# Side-chain swaps in an antibody against an ASCH domain-containing protein

The target was an ASCH domain-containing protein, possibly a single domain of it. Its site combined helices, loops and a few strand residues, and was rich in charged side chains.

Target sequence: MNHIVYLDHKANELENLKSGEKTMIIRGAMGRRTPYGEVSVGDILYFIENKGDGLIKGAAEVKEVFNSGKLTKEESAELIEKHQDKLMLDTGLLKRFSGKRYIELFTITNFEVLEPFAFDRSKYPKMDDWLLVEDMETIKAQKT

Starting antibody Fv: VH: QVQLQESGPGLVKPSETLSLTCTVSGFSGNIYSIHWVRQAPGKGLEWLGVILKSGPAYYNTPFTSRLTISVDTSKNQFSLKLSSVTAADTAVYYCARKTGQAFAHWGQGTLVTVSS VL: EIVLTQSPDFQSVTPKEKVTITCRASQSISDDLHWYQQKPDQSPKLLIKHASTLESGIPSRFSGSGSGTDFTLTINSLEAEDAATYYCQQSDDYLRTFGQGTKLEIK

Backbone model:
Amino acid sequence: MNHIVYLDHKANELENLKSGEKTMIIRGAMGRRTPYGEVSVGDILYFIENKGDGLIKGAAEVKEVFNSGKLTKEESAELIEKHQDKLMLDTGLLKRFSGKRYIELFTITNFEVLEPFAFDRSKYPKMDDWLLVEDMETIKAQKT
Amino acid sequence: QVQLQESGPGLVKPSETLSLTCTVSGFSGNIYSIHWVRQAPGKGLEWLGVILKSGPAYYNTPFTSRLTISVDTSKNQFSLKLSSVTAADTAVYYCARKTGQAFAHWGQGTLVTVSS
Amino acid sequence: EIVLTQSPDFQSVTPKEKVTITCRASQSISDDLHWYQQKPDQSPKLLIKHASTLESGIPSRFSGSGSGTDFTLTINSLEAEDAATYYCQQSDDYLRTFGQGTKLEIK
Repeated sequence: MNHIVYLDHKANELENLKSGEKTMIIRGAMGRRTPYGEVSVGDILYFIENKGDGLIKGAAEVKEVFNSGKLTKEESAELIEKHQDKLMLDTGLLKRFSGKRYIELFTITNFEVLEPFAFDRSKYPKMDDWLLVEDMETIKAQKT
Repeated sequence: QVQLQESGPGLVKPSETLSLTCTVSGFSGNIYSIHWVRQAPGKGLEWLGVILKSGPAYYNTPFTSRLTISVDTSKNQFSLKLSSVTAADTAVYYCARKTGQAFAHWGQGTLVTVSS
Repeated sequence: EIVLTQSPDFQSVTPKEKVTITCRASQSISDDLHWYQQKPDQSPKLLIKHASTLESGIPSRFSGSGSGTDFTLTINSLEAEDAATYYCQQSDDYLRTFGQGTKLEIK
């Protein structure tokens, strides 16, 4: 399975992946929302920045998947703090995710910089920042 | 090639504040975190804390009341201050940078002696 | 706090012997364990990352294994230059901890 994953440009998430200092991706919500339970070890993540040029610029393989049970606000904050060295979240992202009842943590390996490419987003909900993609060839932007 | 170098006074009096600087060179301009580790003479390695350049600092539990780690982004310098020092704080102090989760780059270390 | 206990604390070894150093964690840390070599008056040097991955430029006689709580550093056919102190270190928690060290000396 492939995934298109939006990273926060302001928090330098893509830059932190490129440097090798960030090795973990977080998602979280008050309920079980995509990508909760939908990511497997061996899946490929394709990275694109929010508020950027709309191009995918990197990829990595999922090495480890953690889906939390229902967390208290305190448990959620403690979980994130434990992994902050791998997550490299700035203060804004810390505030965004601390206290979410369901946290997903994805450890990545083999990050590579890609030749930038565009994709067809028209089949996905406008506000989603994590897209499930069975075949990347079906969504790559085409001439014509 | 990333190079890290610790600097600061080699001698500090008890009860005073130990102050060190980590200077980074040979880096393409984007260091996002620096860790501090110390080693008392003849002893093992002890992790002190980390500063994320755009985020918070995190400290080892015994040091939370005495330790401050900071960054001056205009000078690309990372600082460590340890207050109320005693002879137990005598050590070689290292700054280190991780690649992935491991410390791939270390400074040469600087010995700080706490003595009257 | 995750405690790492190395064994042995000290070992006197003959060149070309196989040497095994163990590191035991007080709780599961998956493969988030790294090994360092430190020679006298030198900074630590990364040998093995993520339990078993050899760092670039490190001789192939070094290898690592294990996951969870029990980890091993192996030196196949020890060389005189391998006399040093070896440390394991975990990164499962941001509160990094090191083992107490294992000193290898040449007979």

All structures and binding effects described here came from computation, and none was measured. Numbering runs sequentially along each chain and follows no antibody scheme. Each mutant was built on, and compared with, the best design so far, called the parent sequence.

1. The first mutant carried heavy-chain Ile31Pro/Tyr32Trp in CDR-H1. Ile31 had grazed target Glu21, while Tyr32 had rested against target Asn12, Glu15, Asn16 and Ser19. The pair ranked worse, and no reliable complex was predicted. Proline may have distorted the loop, or tryptophan may have been too bulky.

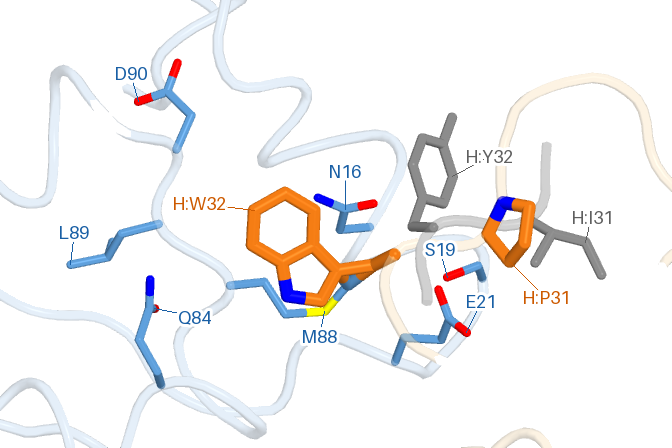
Heavy-chain Ile31Pro/Tyr32Trp near target Asn16, Ser19 and Glu21, with old side chains gray, new ones orange and target residues blue. In every panel, a dashed line is a polar contact in that particular model; some don't hold up in repeat predictions, and the text doesn't count them.

2. Heavy-chain Pro56Ala/Arg97Tyr replaced a CDR-H2 proline lying against target Leu94 and a CDR-H3 arginine salt-bridged to target Glu21. By the model, this mutant was less likely to bind. Its placement was uncertain, and although losing the charge pair was a plausible cost, neither swap was tested alone.

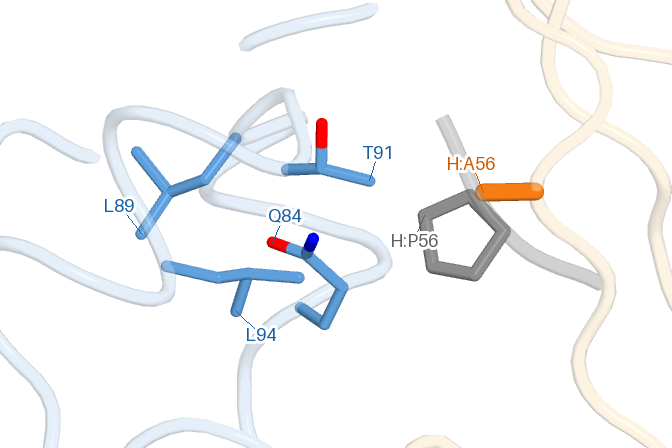
Heavy-chain Pro56Ala, overlaid on the parent's pose, near target Thr91 and Leu94.

3. Heavy-chain Leu52Phe enlarged a CDR-H2 residue that had nestled against target Gln84 and Met88. It ranked worse and gave no dependable structure. A purely hydrophobic ring may have suited this partly polar spot poorly.

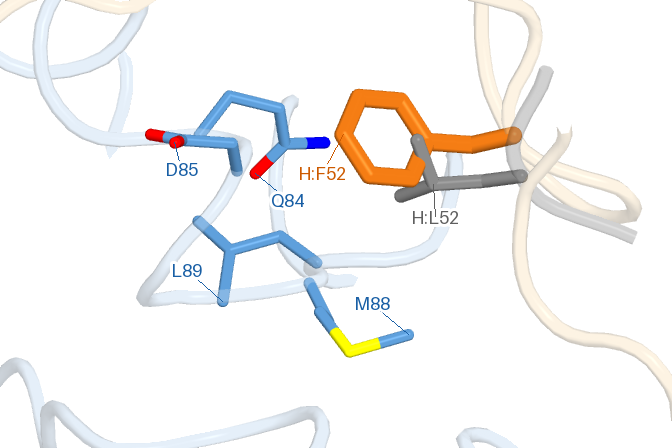
Heavy-chain Leu52Phe with target Gln84, Asp85 and Met88.

4. In CDR-H3, heavy-chain Thr99Ser removed a methyl group from a residue that had only brushed target Gly20. The model judged binding less likely. It could not place the mutant with confidence, and so faint an original contact did not explain the result.

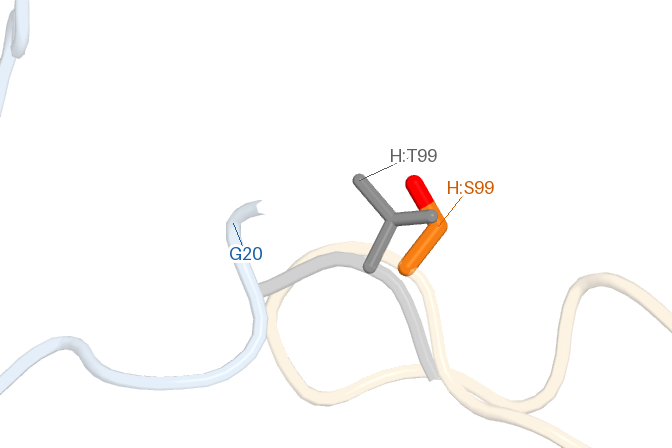
Heavy-chain Thr99Ser beside target Gly20.

5. Heavy-chain Lys98Asp reversed a CDR-H3 charge. The lysine had hydrogen-bonded to the backbones of target Glu21 and Asp85 and leaned on the latter. The mutant ranked worse, with no trustworthy pose. An aspartate could not donate those bonds and was probably repelled by both acidic residues.

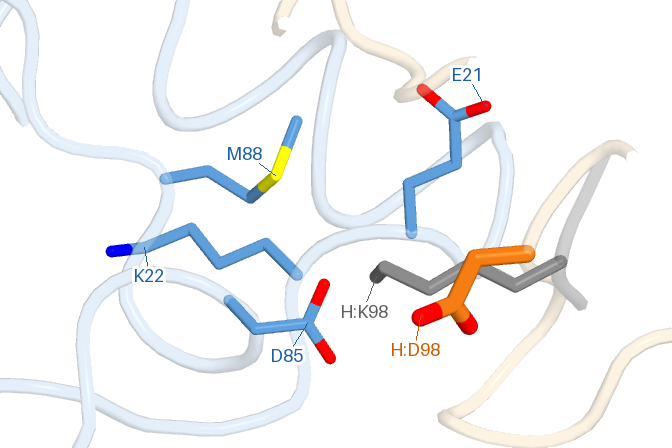
Heavy-chain Lys98Asp, overlaid on the parent's pose, near target Glu21 and Asp85.

6. Heavy-chain Ile31Val/Thr99Tyr changed two residues in marginal contact with target Glu21 and Gly20, respectively. This mutant ranked far better and became the parent sequence. Val31 remained marginal, but Tyr99 lay against target Ser19 and Gly20. Heavy-chain Ser33 gained a hydrogen bond to target Glu21, while heavy-chain Arg97 packed against that glutamate and bonded to the target Ser19 backbone. The ring plausibly covered surface left exposed by glycine's lack of a side chain, though the valine may also have contributed.

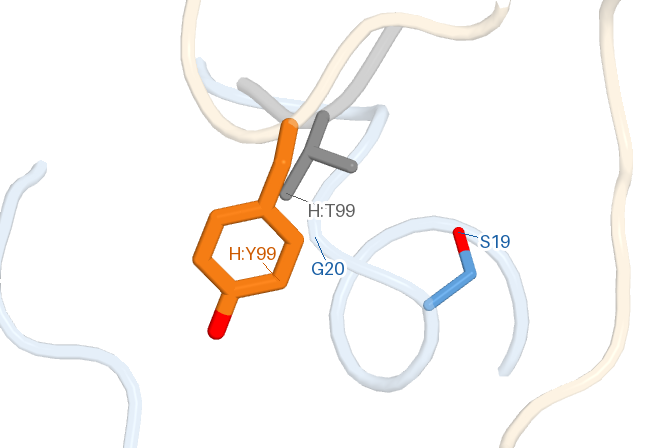
Heavy-chain Thr99Tyr with target Ser19 and Gly20.

7. Heavy-chain Val31Lys was paired with light-chain Ser91Gln in CDR-L3. The valine had skimmed target Glu21, and the serine's backbone had hydrogen-bonded to target Lys86. Binding became far less likely, by the model. No convincing complex emerged, so crowding by either longer side chain was only a guess.

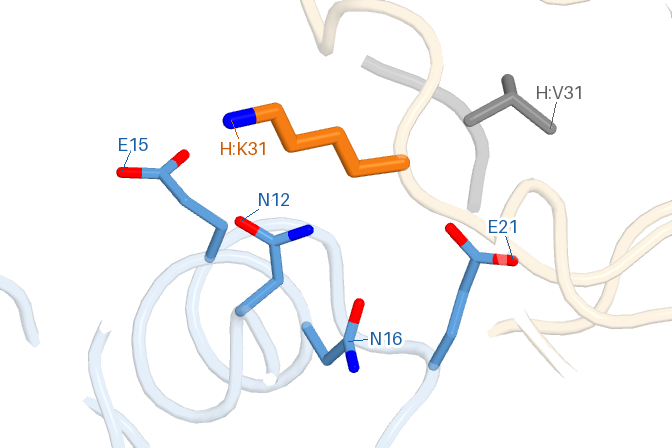
Heavy-chain Val31Lys, overlaid on the parent's pose, near target Glu15, Asn16 and Glu21.

8. Heavy-chain Leu52Phe/Tyr99His altered the leucine touching target Met88 and the tyrosine covering target Ser19 and Gly20. The combination ranked far worse and could not be placed reliably. Phe52 had already been unfavorable alone, and the smaller, more polar histidine may have added to the cost.

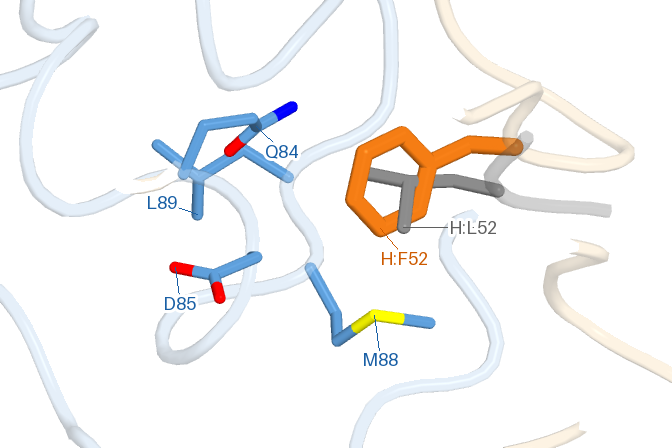
Heavy-chain Leu52Phe near target Asp85, Met88 and Leu89.

9. Next came heavy-chain Pro56Ile/Gly100Gln. Pro56 had contacted target Leu94, and Gly100, in CDR-H3, had shared a backbone hydrogen bond with target Gly20. More likely to bind by the model, this mutant became the parent sequence. Ile56 sat against target Asp90, and Gln100 kept the backbone bond. Target Asp85 gained a hydrogen bond from heavy-chain His35 and a salt bridge from heavy-chain Lys98, which also traded its bond to target Glu21 for packing. Light-chain backbone bonds to target Lys86 were lost. Better pairing around Asp85 may have outweighed those losses, but neither swap could be credited alone.

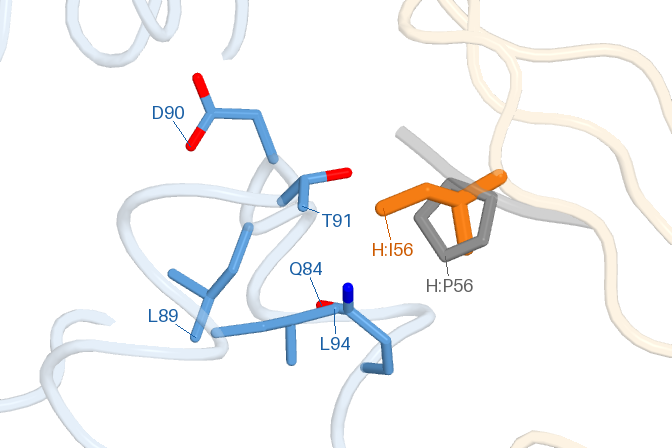
Heavy-chain Pro56Ile with target Asp90 and Leu94.

10. Heavy-chain Tyr32Gly accompanied light-chain Asp92Phe. The tyrosine had spanned target Glu15, Asn16, Ser19 and Glu21, and the CDR-L3 aspartate had formed a salt bridge with target Lys82. The result ranked worse. Gly32 kept only a backbone bond to Glu21, neighboring Ser33 lost its side-chain bond there, and Phe92 merely rested on Lys82. Heavy-chain Lys98 regained its bond to the Glu21 backbone, apparently too little to offset the missing ring and charge pair.

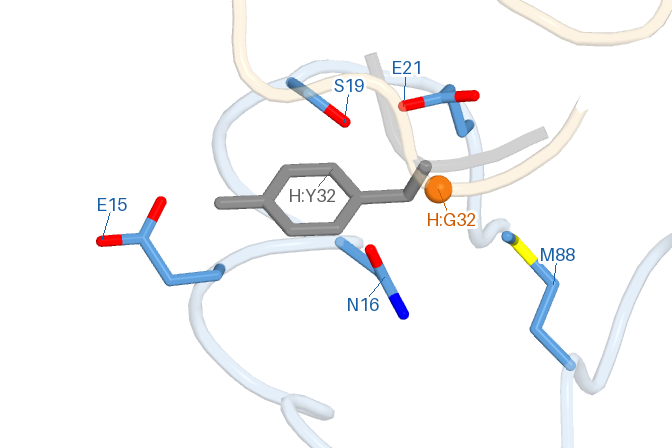
Heavy-chain Tyr32Gly with target Glu15, Asn16, Ser19 and Glu21.

11. Heavy-chain Tyr58Phe/Gln101Arg changed CDR-H2 and CDR-H3 together. Tyr58 had lain along target Glu81 and Gln84, hydrogen-bonding to the latter. Gln101 had bonded to target Thr23 and the Glu21 backbone and touched target Lys86. The model rated the mutant far less likely to bind and found no secure pose. Arginine may have been too long for the glutamine's bonds or repelled by Lys86, though Phe58 could have shared the blame.

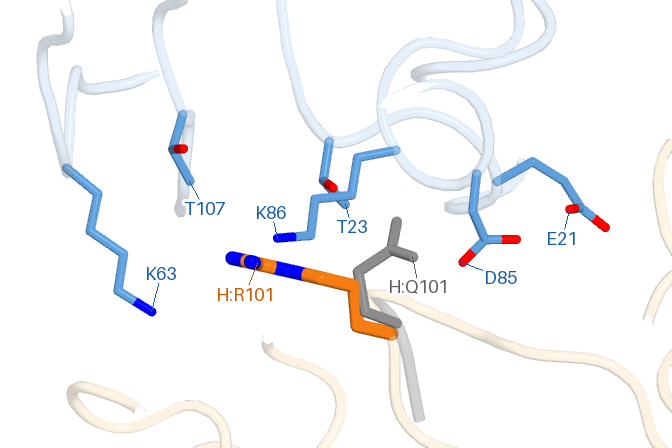
Heavy-chain Gln101Arg near target Glu21, Thr23 and Lys86.

12. Heavy-chain Val50Tyr/Tyr58Lys replaced a CDR-H2 valine that had scarcely reached target Asp85 and the tyrosine on target Glu81 and Gln84. The ranking was about the same, and the parent sequence was kept. Tyr50 pressed against Asp85 and bonded to its backbone, Lys58 formed a salt bridge with Glu81, and light-chain backbone bonds to target Lys86 returned. However, heavy-chain His35 lost its hydrogen bond to Asp85, and heavy-chain Lys98 its salt bridge, so gains and losses seemingly cancelled.

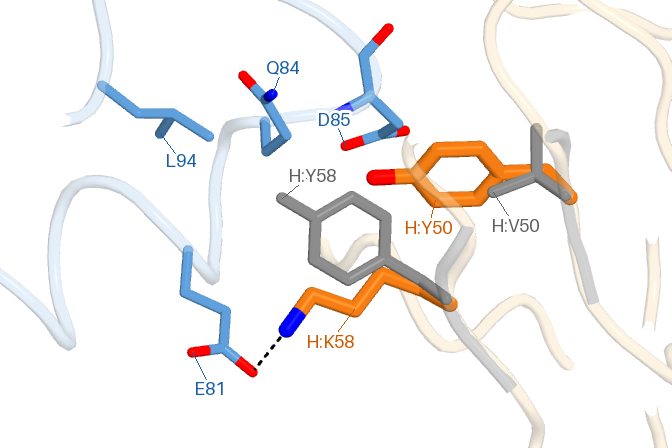
Heavy-chain Val50Tyr/Tyr58Lys with target Glu81, Gln84 and Asp85.

13. Heavy-chain Ser33Asn/Gln101Lys exchanged two hydrogen-bond partners of target Glu21, the glutamine having also contacted target Thr23 and Lys86. It ranked far worse, and its binding geometry was unresolved. As in mutant 11, a positive charge near Lys86 was a suspect, but again a second swap clouded the cause.

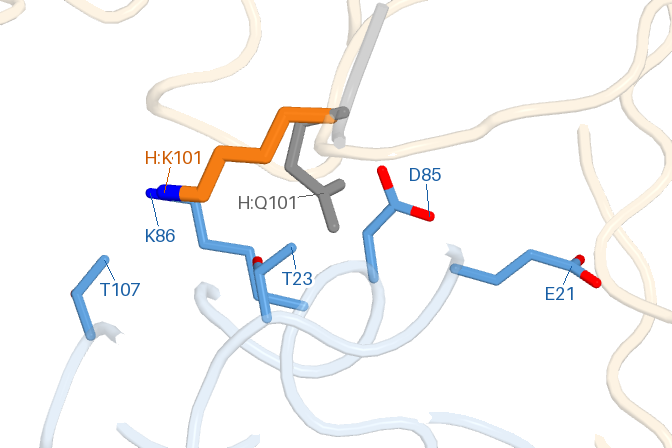
Heavy-chain Gln101Lys, overlaid on the parent's pose, near target Glu21, Thr23 and Lys86.

14. Heavy-chain Tyr58Phe with light-chain Asp92Gly removed a hydroxyl bonded to target Gln84 and a carboxylate paired with target Lys82. By the model, binding was far less likely. Phe58 touched Gln84 but no longer target Glu81, Gly92 hardly reached target Lys86, and heavy-chain contacts with target Glu21 and Asp85 thinned. As in mutant 10, the missing salt bridge may have mattered, although its effect was not isolated.

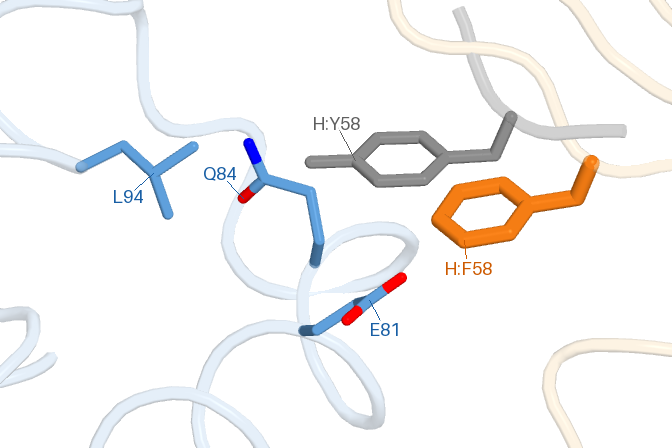
Heavy-chain Tyr58Phe with target Glu81, Gln84 and Leu94.

15. Heavy-chain Leu52Tyr replaced the leucine resting on target Met88. This single swap ranked better and was kept. Tyr52 preserved the Met88 contact and added packing and a hydrogen bond to target Asp85. Meanwhile, heavy-chain Tyr58 lost its bond to target Gln84, and heavy-chain Arg97 its packing against target Glu21. Since phenylalanine had ranked worse here, the hydroxyl probably made the ring worthwhile, although the parent sequences differed.

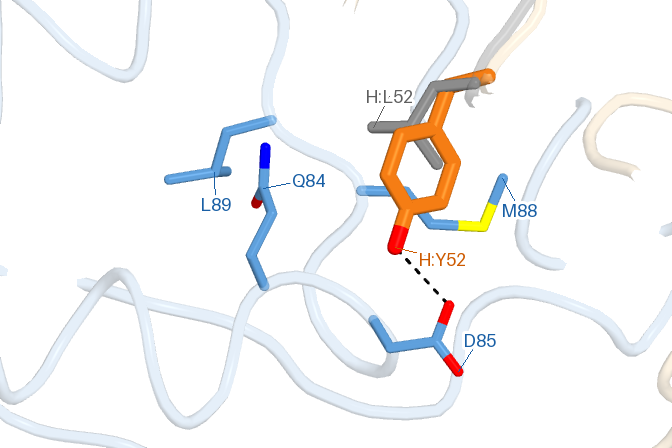
Heavy-chain Leu52Tyr with target Gln84, Asp85 and Met88.

Mutant 15 was the best overall and ranked far better than the start. It carried heavy-chain Ile31Val/Leu52Tyr/Pro56Ile/Thr99Tyr/Gly100Gln with an unchanged light chain, and its interface was predicted with confidence.

Final sequence: VH: QVQLQESGPGLVKPSETLSLTCTVSGFSGNVYSIHWVRQAPGKGLEWLGVIYKSGIAYYNTPFTSRLTISVDTSKNQFSLKLSSVTAADTAVYYCARKYQQAFAHWGQGTLVTVSS VL: EIVLTQSPDFQSVTPKEKVTITCRASQSISDDLHWYQQKPDQSPKLLIKHASTLESGIPSRFSGSGSGTDFTLTINSLEAEDAATYYCQQSDDYLRTFGQGTKLEIK

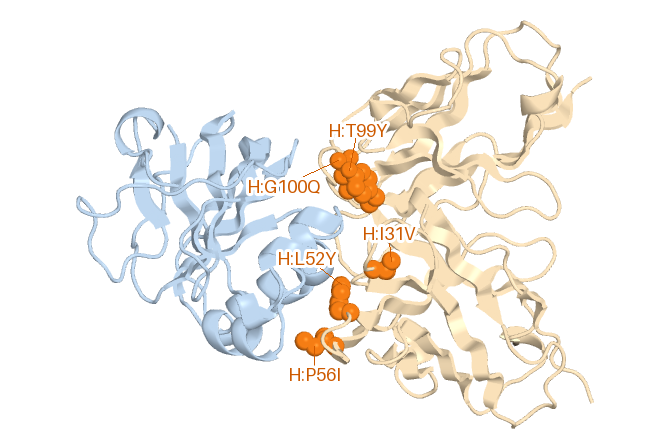
The whole final complex, with the target pale blue, the antibody pale orange and side chains that differ from the start as orange spheres.

The predictions favored a binder that surrounded target Glu21 and Asp85 with hydrogen-bond donors and positive charges, supplied by heavy-chain Ser33, His35, Arg97 and Lys98 and light-chain Arg96. Conversely, light-chain Asp31, Asp32 and Asp92 met target Lys63, Lys86 and Lys82, respectively. Several of these pairings were modelled but never tested by a swap.

Tyrosine, which offers both a flat surface and a hydroxyl, was favored at heavy-chain position 52 and featured at heavy-chain 32, 58 and 99 and light-chain 94. Heavy-chain Ile56 and Gln100 were favored as a pair, and neutral Gln101 appeared to suit its place beside target Thr23 and Lys86.

In the heavy chain, single swaps argued against aspartate at 98, phenylalanine at 52 and serine at 99. With less certainty, because the swaps came in pairs, the predictions also favored keeping light-chain Asp92 and avoiding glycine or tryptophan at heavy-chain 32, phenylalanine at heavy-chain 58 and a positive charge at heavy-chain 101.